The target was RNA polymerase sigma-70 factor from Bacteroidota, or possibly one domain of it.

Target sequence: MRILSSHSHRKIQQGDIKEFEKVFRKFYSSLCRLAFHFTRDRDTAEEIVQDMFYNYWKKKEKIDITGSIEAYLYQAVRNRCLKWIEHIKVQNRYTKEMELQNRIIESGDHTEMETAELNHIIDETLRQLPERCREIFILNRFEGLKYREIATKLSISIKTVEANMGKSLKIFRDRLNLYYQLTR

Starting minibinder sequence: DDLDIDELEEMVEEGEFPDPIQLAFYLLNEVKDEEKKEKIRKLLRDFLRNEKTLTEEEIQEYKEKFIEIARE

Structure prediction before any mutation:
């Protein structure tokens, strides 16, 4: 795993655009499905993923990947989605109703069907998490609270927050890995 | 922008960029104008959405559209 990540990333750092294209094609669709889960808008999801790949390509010499390139790319897209959500919250305090209406109206192509399947699996997994795991996961991942803030808010130890997040992430990883195996 | 368009066209005709993805990211690294970069990213999204149904001639047309953006 680490050896494969180092090999592809090292080639890309040296300007190997052919290796970059292989990585792009391998992960583009799945990263767009992840981004769509956050944005509920195909154009925005694709923009986020392309912008992530552009910044990776632009800054490749400065990026140090200690795990797999796959894990890096998923984390990078997720972080950009969270930043996108934060911008929306600041700008759309008084336009929240219009945003929700637009997302409901804009559905119905093939990429959106694949994204709908992924969203269903994510939503179902979230619903099936133990209630405490789900609550902590939502506070951290969707509301952006740090573990210490969650511990204070819920009057539990930070180790309890970590344990619940670990359980949630394992369940999500197992469920998403199965999905990717069946759809790849 | 120090990009020589005649040289770029020659590189494309000589097969330097077999895949339009390679051309798009080459241009994103060479072009300085943020408006041009956004046009390139938008064209790349359009290409990726239609790629499965494109003929080789249509793929070449996308490459020419990338070059046209750079020329602007």

All structures and effects described here were computed, not measured by experiment.

## Mutant 1: Positions 47 and 48

The starting binder served as the template, the best design so far. In its third helix, Phe47, which grazed target Arg25, was changed to Ile, and Leu48, which rested against target Phe24 and Tyr28, to Tyr. In the prediction, this pair greatly underperformed the template. No reliable complex emerged. Tyrosine may have crowded the target's rings, but neither change was isolated.

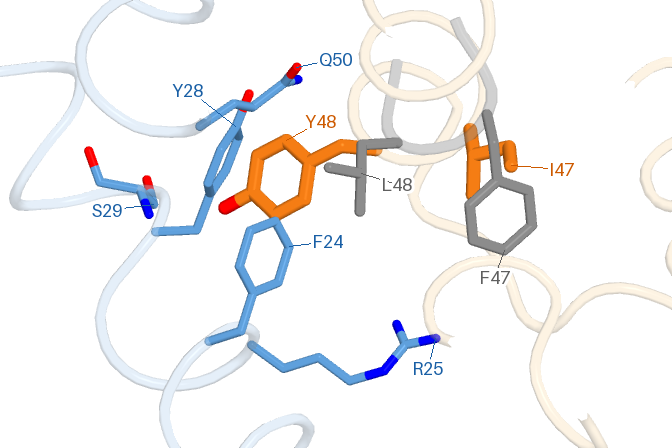
Phe47 to Ile and Leu48 to Tyr near target Phe24, Arg25 and Tyr28, with old side chains gray, new ones orange and target residues blue. Only one of the repeated predictions is pictured each time, with dashes for its possible hydrogen bonds; the description keeps to bonds found in a majority of the models.

## Mutant 2: Position 22

Binder Gln22, in the second helix, lay against target Ile17 and Glu21 and hydrogen-bonded to the latter. Changing it to Val brought a large loss in predicted binding. The mutant could not be placed with confidence; short, branched valine probably lacked the reach of glutamine, and it had no amide to offer Glu21.

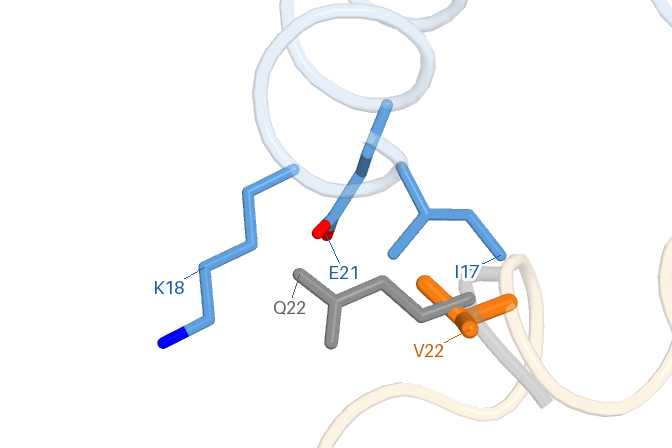
Gln22 to Val, with target Ile17, Lys18 and Glu21.

## Mutant 3: Position 18

Binder Pro18, a loop residue without lasting target contact, was changed to Asp. The modelled complex was likely tighter than the template's. Asp18 formed a salt bridge with target Lys18, and binder Leu28 gained a backbone hydrogen bond to target Tyr54. The new charge pair probably helped, and this mutant became the template.

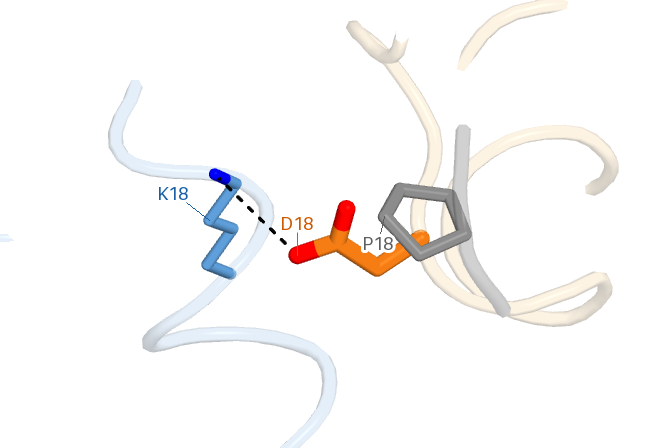
Pro18 to Asp, with target Lys18.

## Mutant 4: Position 25

Binder Phe25, in the second helix, nestled among target Phe20, Phe24, Phe53, Tyr54 and Trp57. The Phe25 to Ile mutant was dropped, with far weaker predicted binding. No dependable binding mode was found. Although hydrophobic, isoleucine presumably could not fill this aromatic pocket as a flat ring did.

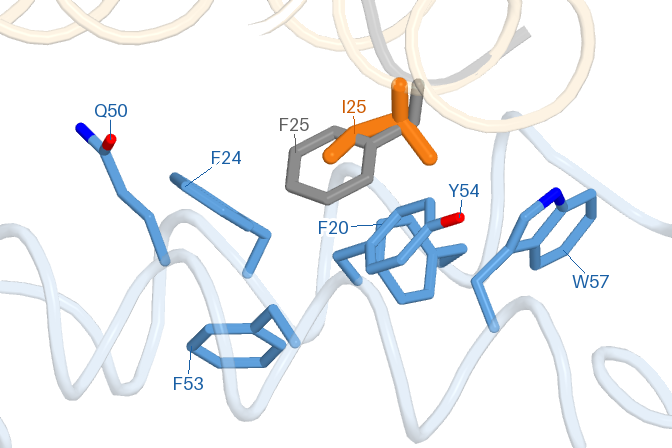
Phe25 to Ile, with target Phe20, Phe24, Phe53, Tyr54 and Trp57.

## Mutant 5: Positions 45 and 51

Two charged residues of the binder's third helix were changed, Arg45 to Lys and Glu51 to Gln. Arg45 had lain along target Glu46, Glu47 and Gln50, pairing with Glu47, while Glu51 had paired with target Arg25. The mutant was predicted to perform worse than the template. Lys45 bridged Asp43 and Glu47 but left Gln50, and Gln51 only hydrogen-bonded to Arg25. Either the reduced packing or the missing charge could have been responsible.

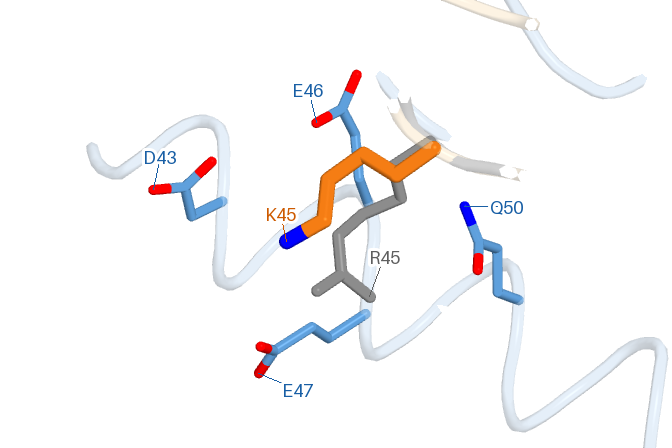
Arg45 to Lys, with target Asp43, Glu46, Glu47 and Gln50.

## Mutant 6: Position 47

Binder Phe47, at the margin of target Arg25, was changed to His. Predicted binding was sharply reduced. Histidine made the same marginal contact, so the interface offered no explanation; the more hydrophobic phenylalanine may have supported the binder's own fold.

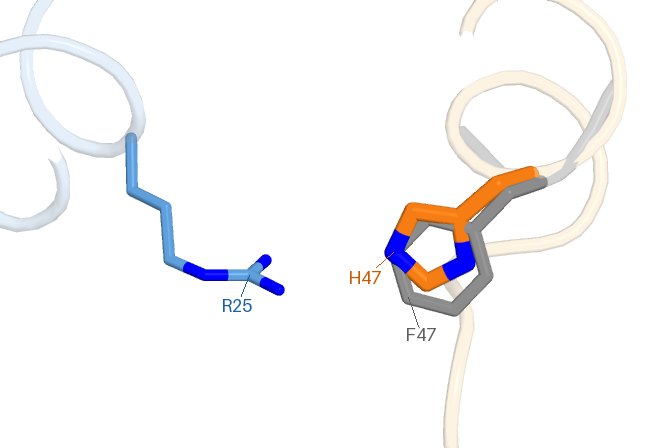
Phe47 to His, with target Arg25.

## Mutant 7: Positions 22 and 28

In the binder's second helix, Gln22, which met target Ile17, Lys18 and Glu21, was changed to Tyr, and Leu28, which leaned on target Tyr54, to Met. The combination underperformed the template computationally. Tyr22 reached Trp57 but gave up Lys18 and the hydrogen bond to Glu21. Met28 still touched Tyr54, which lost hydrogen bonds to the binder's position 28 backbone and Lys37 while gaining one to Asn29. The net loss of polar contacts may have mattered, though the changes could not be separated.

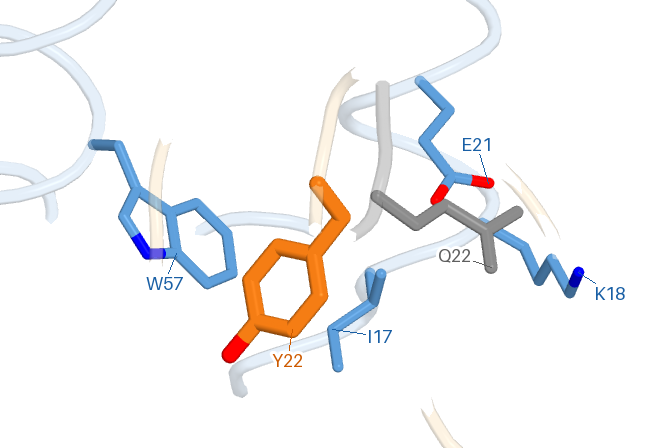
Gln22 to Tyr, with target Ile17, Lys18, Glu21 and Trp57.

## Mutant 8: Position 25

Binder Phe25, within the target's aromatic pocket, was changed to Trp. The computed result was a large loss relative to the template. Trp25 retained the pocket contacts except Trp57, which met binder Asn29 instead, and binder Gln22 lost its Ile17 contact and Glu21 hydrogen bond. The larger ring apparently displaced the helix.

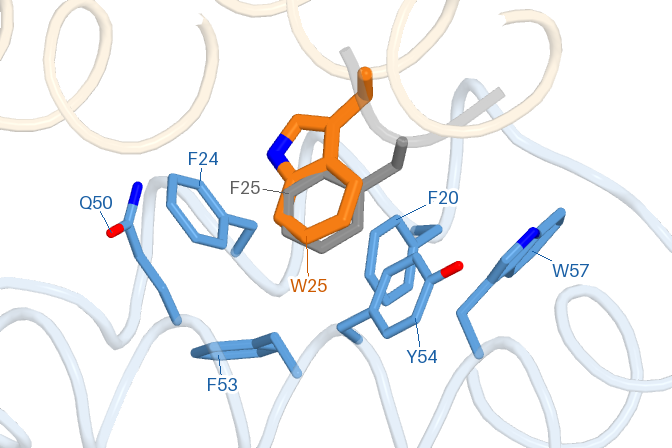
Phe25 to Trp, with target Phe20, Phe24, Phe53, Tyr54 and Trp57.

## Mutant 9: Position 37

Binder Lys37, in the third helix, hydrogen-bonded to target Tyr54 and was changed to Ile. The resulting complex was predicted to be tighter. Ile37 only brushed Tyr54, whose contacts with binder Phe25 and the Leu28 backbone were also lost. However, binder Arg41 now lay against Tyr54 and paired with target Asp51, and the Phe25 backbone bonded to target Trp57. The benefit seemed to come from this rearrangement, and Ile37 joined the template.

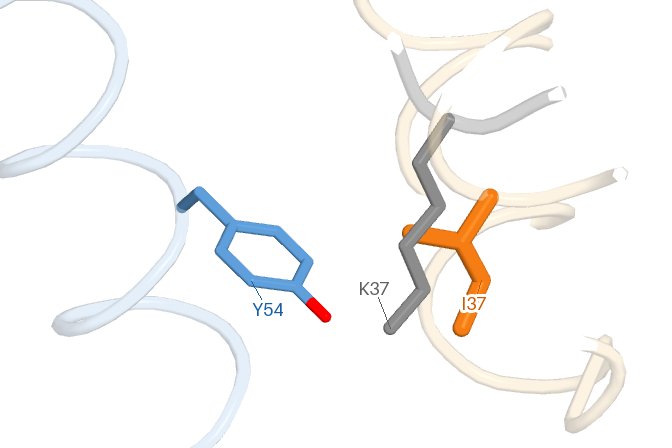
Lys37 to Ile, with target Tyr54.

## Mutant 10: Position 25

Binder Phe25, now contacting target Phe20, Phe24, Phe53 and Trp57, was changed to Asp. The mutant was expected to bind far worse and was discarded. It yielded no trustworthy complex, probably because a small carboxylate would leave the pocket unfilled and be costly to remove from water.

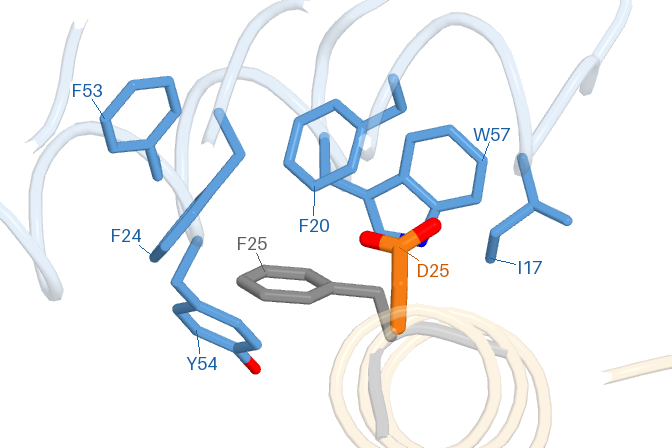
Phe25 to Asp, laid onto the template's pose, with target Phe20, Phe24, Phe53 and Trp57.

## Mutant 11: Position 16

Binder Glu16, a loop residue scarcely touching target Lys18, was changed to Asp. Predicted performance was on par with the template, which was retained. Asp16 remained just as peripheral, so shortening the side chain while keeping its charge seemingly mattered little.

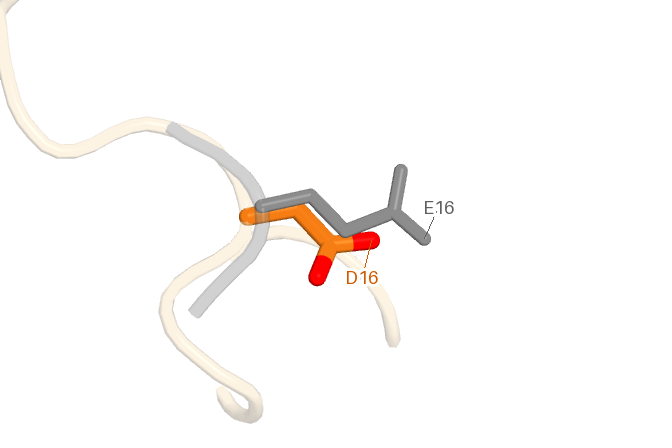
Glu16 to Asp in the binder's loop.

## Mutant 12: Position 25

Binder Phe25, amid the target's aromatic rings, was changed to Gln. Following this change, modelled binding was greatly reduced, and no convincing arrangement of the partners appeared. Even uncharged, a polar side chain seemed a poor substitute for the phenyl ring.

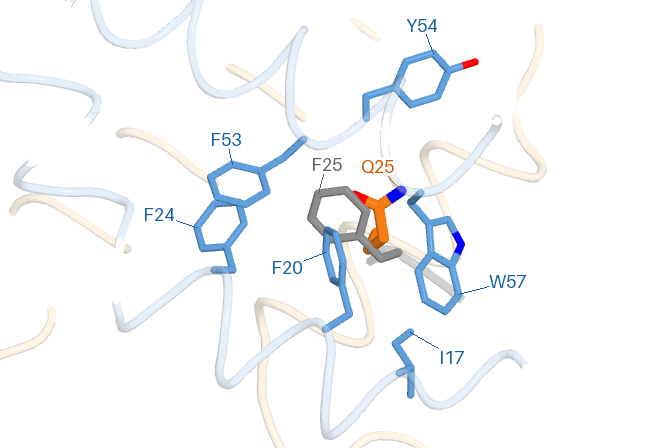
Phe25 to Gln, with target Phe20, Phe24, Phe53 and Trp57.

## Mutant 13: Position 47

Binder Phe47, in glancing contact with target Arg25, was changed to Tyr. This substitution underperformed the template in the prediction, though less severely than histidine had. Unchanged contacts again left the loss unexplained, but both results fitted a preference for a nonpolar ring within the binder.

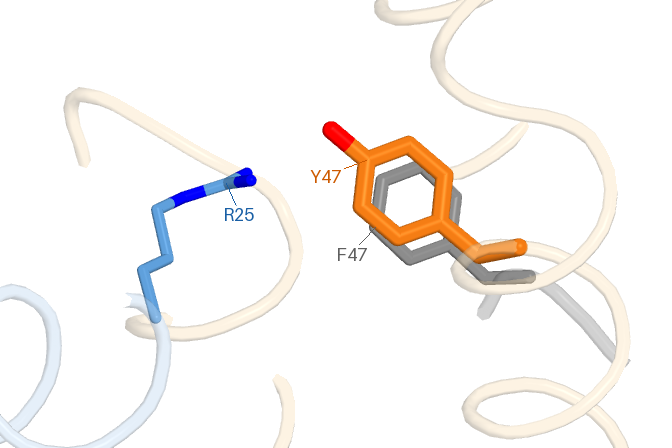
Phe47 to Tyr, with target Arg25.

## Mutant 14: Position 21

Binder Ile21, in the second helix, fitted against target Glu21, Phe24 and Arg25. Changing it to Trp produced a large loss in computed binding. Trp21 reached Phe20 but left Arg25, while binder Asp19 lost its packing on target Glu21, and binder Gln22 drew away from Ile17 and Lys18. The indole was probably too bulky for its neighbors to stay seated.

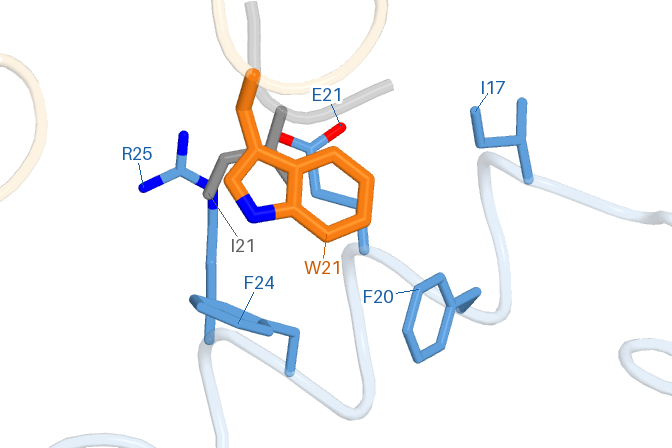
Ile21 to Trp, with target Phe20, Glu21, Phe24 and Arg25.

## Mutant 15: Position 41

Binder Arg41, in the third helix, paired with target Asp51 and lay against Tyr54. With Arg41 changed to Lys, the modelled complex was likely tighter. Lys41 preserved both interactions and added packing and a backbone hydrogen bond with target Gln50, which also gained contacts with binder Leu44 and Arg45. The slimmer cation may have let the helix settle closer, and it was carried forward.

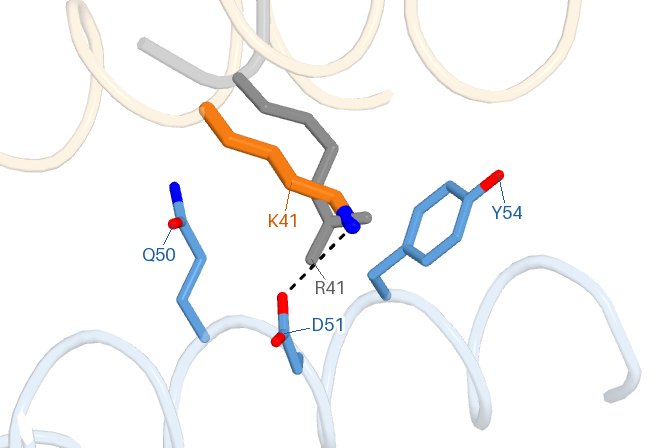
Arg41 to Lys, with target Gln50, Asp51 and Tyr54.

## Mutant 16: Positions 22 and 25

Binder Gln22, the hydrogen-bond partner of target Glu21, was changed to Met, and Phe25, in the aromatic pocket, to Val. The mutant was dropped because predicted binding was much worse. No credible complex was obtained. Loss of the ring might have sufficed, judging by earlier mutants, but the contribution of Met22 remained unknown.

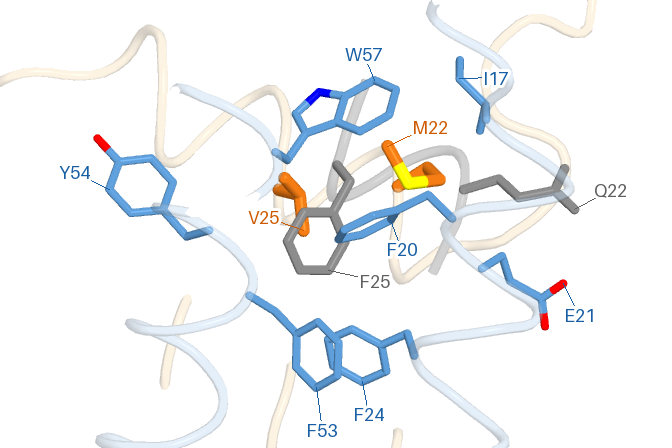
Gln22 to Met and Phe25 to Val, with target Ile17, Glu21, Phe24 and Trp57.

## Mutant 17: Positions 19 and 29

Binder Asp19 was changed to Ser and Asn29 to Gly. Asp19, in the loop, had paired with target Arg25 but sat against the like-charged Glu21; Asn29, in the second helix, had skimmed target Trp57, Lys58 and Lys60. The mutant was predicted to perform better and became the template. Ser19 gave up the salt bridge and hydrogen-bonded to target Glu21, while Gly29 only grazed Trp57. Relief of repulsion was a plausible reason, although neither change was tested alone.

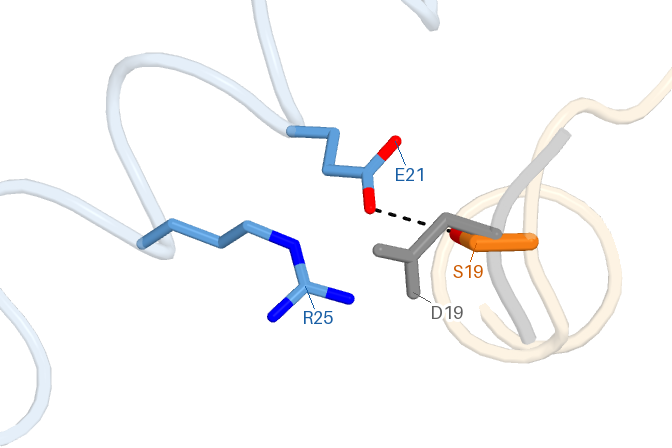
Asp19 to Ser, with target Glu21 and Arg25.

## What the predictions favored

The best design combined Pro18 to Asp, Asp19 to Ser, Asn29 to Gly, Lys37 to Ile and Arg41 to Lys. It formed a confidently modelled interface and was predicted to bind far better than the starting binder.

Final sequence: DDLDIDELEEMVEEGEFDSPIQLAFYLLGEVKDEEKIEKIKKLLRDFLRNEKTLTEEEIQEYKEKFIEIARE

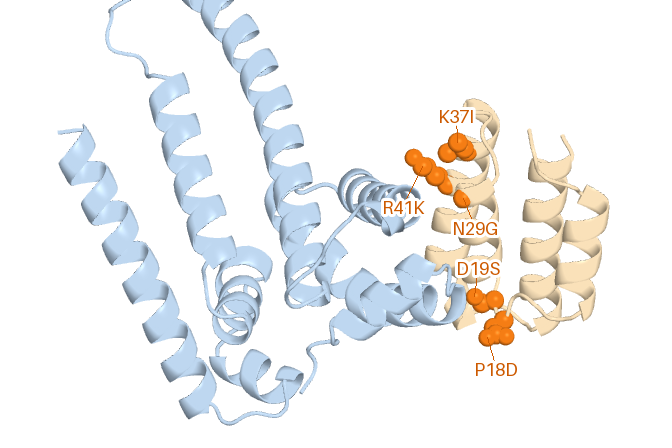
The final complex, with the target pale blue, the binder pale orange and side chains differing from the start as orange spheres.

The predictions favored a precisely sized hydrophobic center: binder Phe25 among target Phe20, Phe24, Phe53 and Trp57, with compact Ile21 against Phe24. Aliphatic side chains flanked it, binder Leu48 meeting target Phe24 and Tyr28, and binder Leu28 and Ile37 meeting Tyr54.

Around this center they favored complementary polar groups. Binder Ser19 and Gln22 hydrogen-bonded to target Glu21, and binder Asp18 and Glu51 paired with target Lys18 and Arg25, respectively. Binder Lys41, Arg45 and Arg49 answered the target's acidic Asp51, Glu47, Asp43 and Glu46, with the first two also engaging Gln50.

They disfavored every replacement tried for binder Phe25, tryptophan at position 21, valine at position 22, and probably an acid beside target Glu21. Binder Phe47 was also best left in place, despite scarcely meeting the target.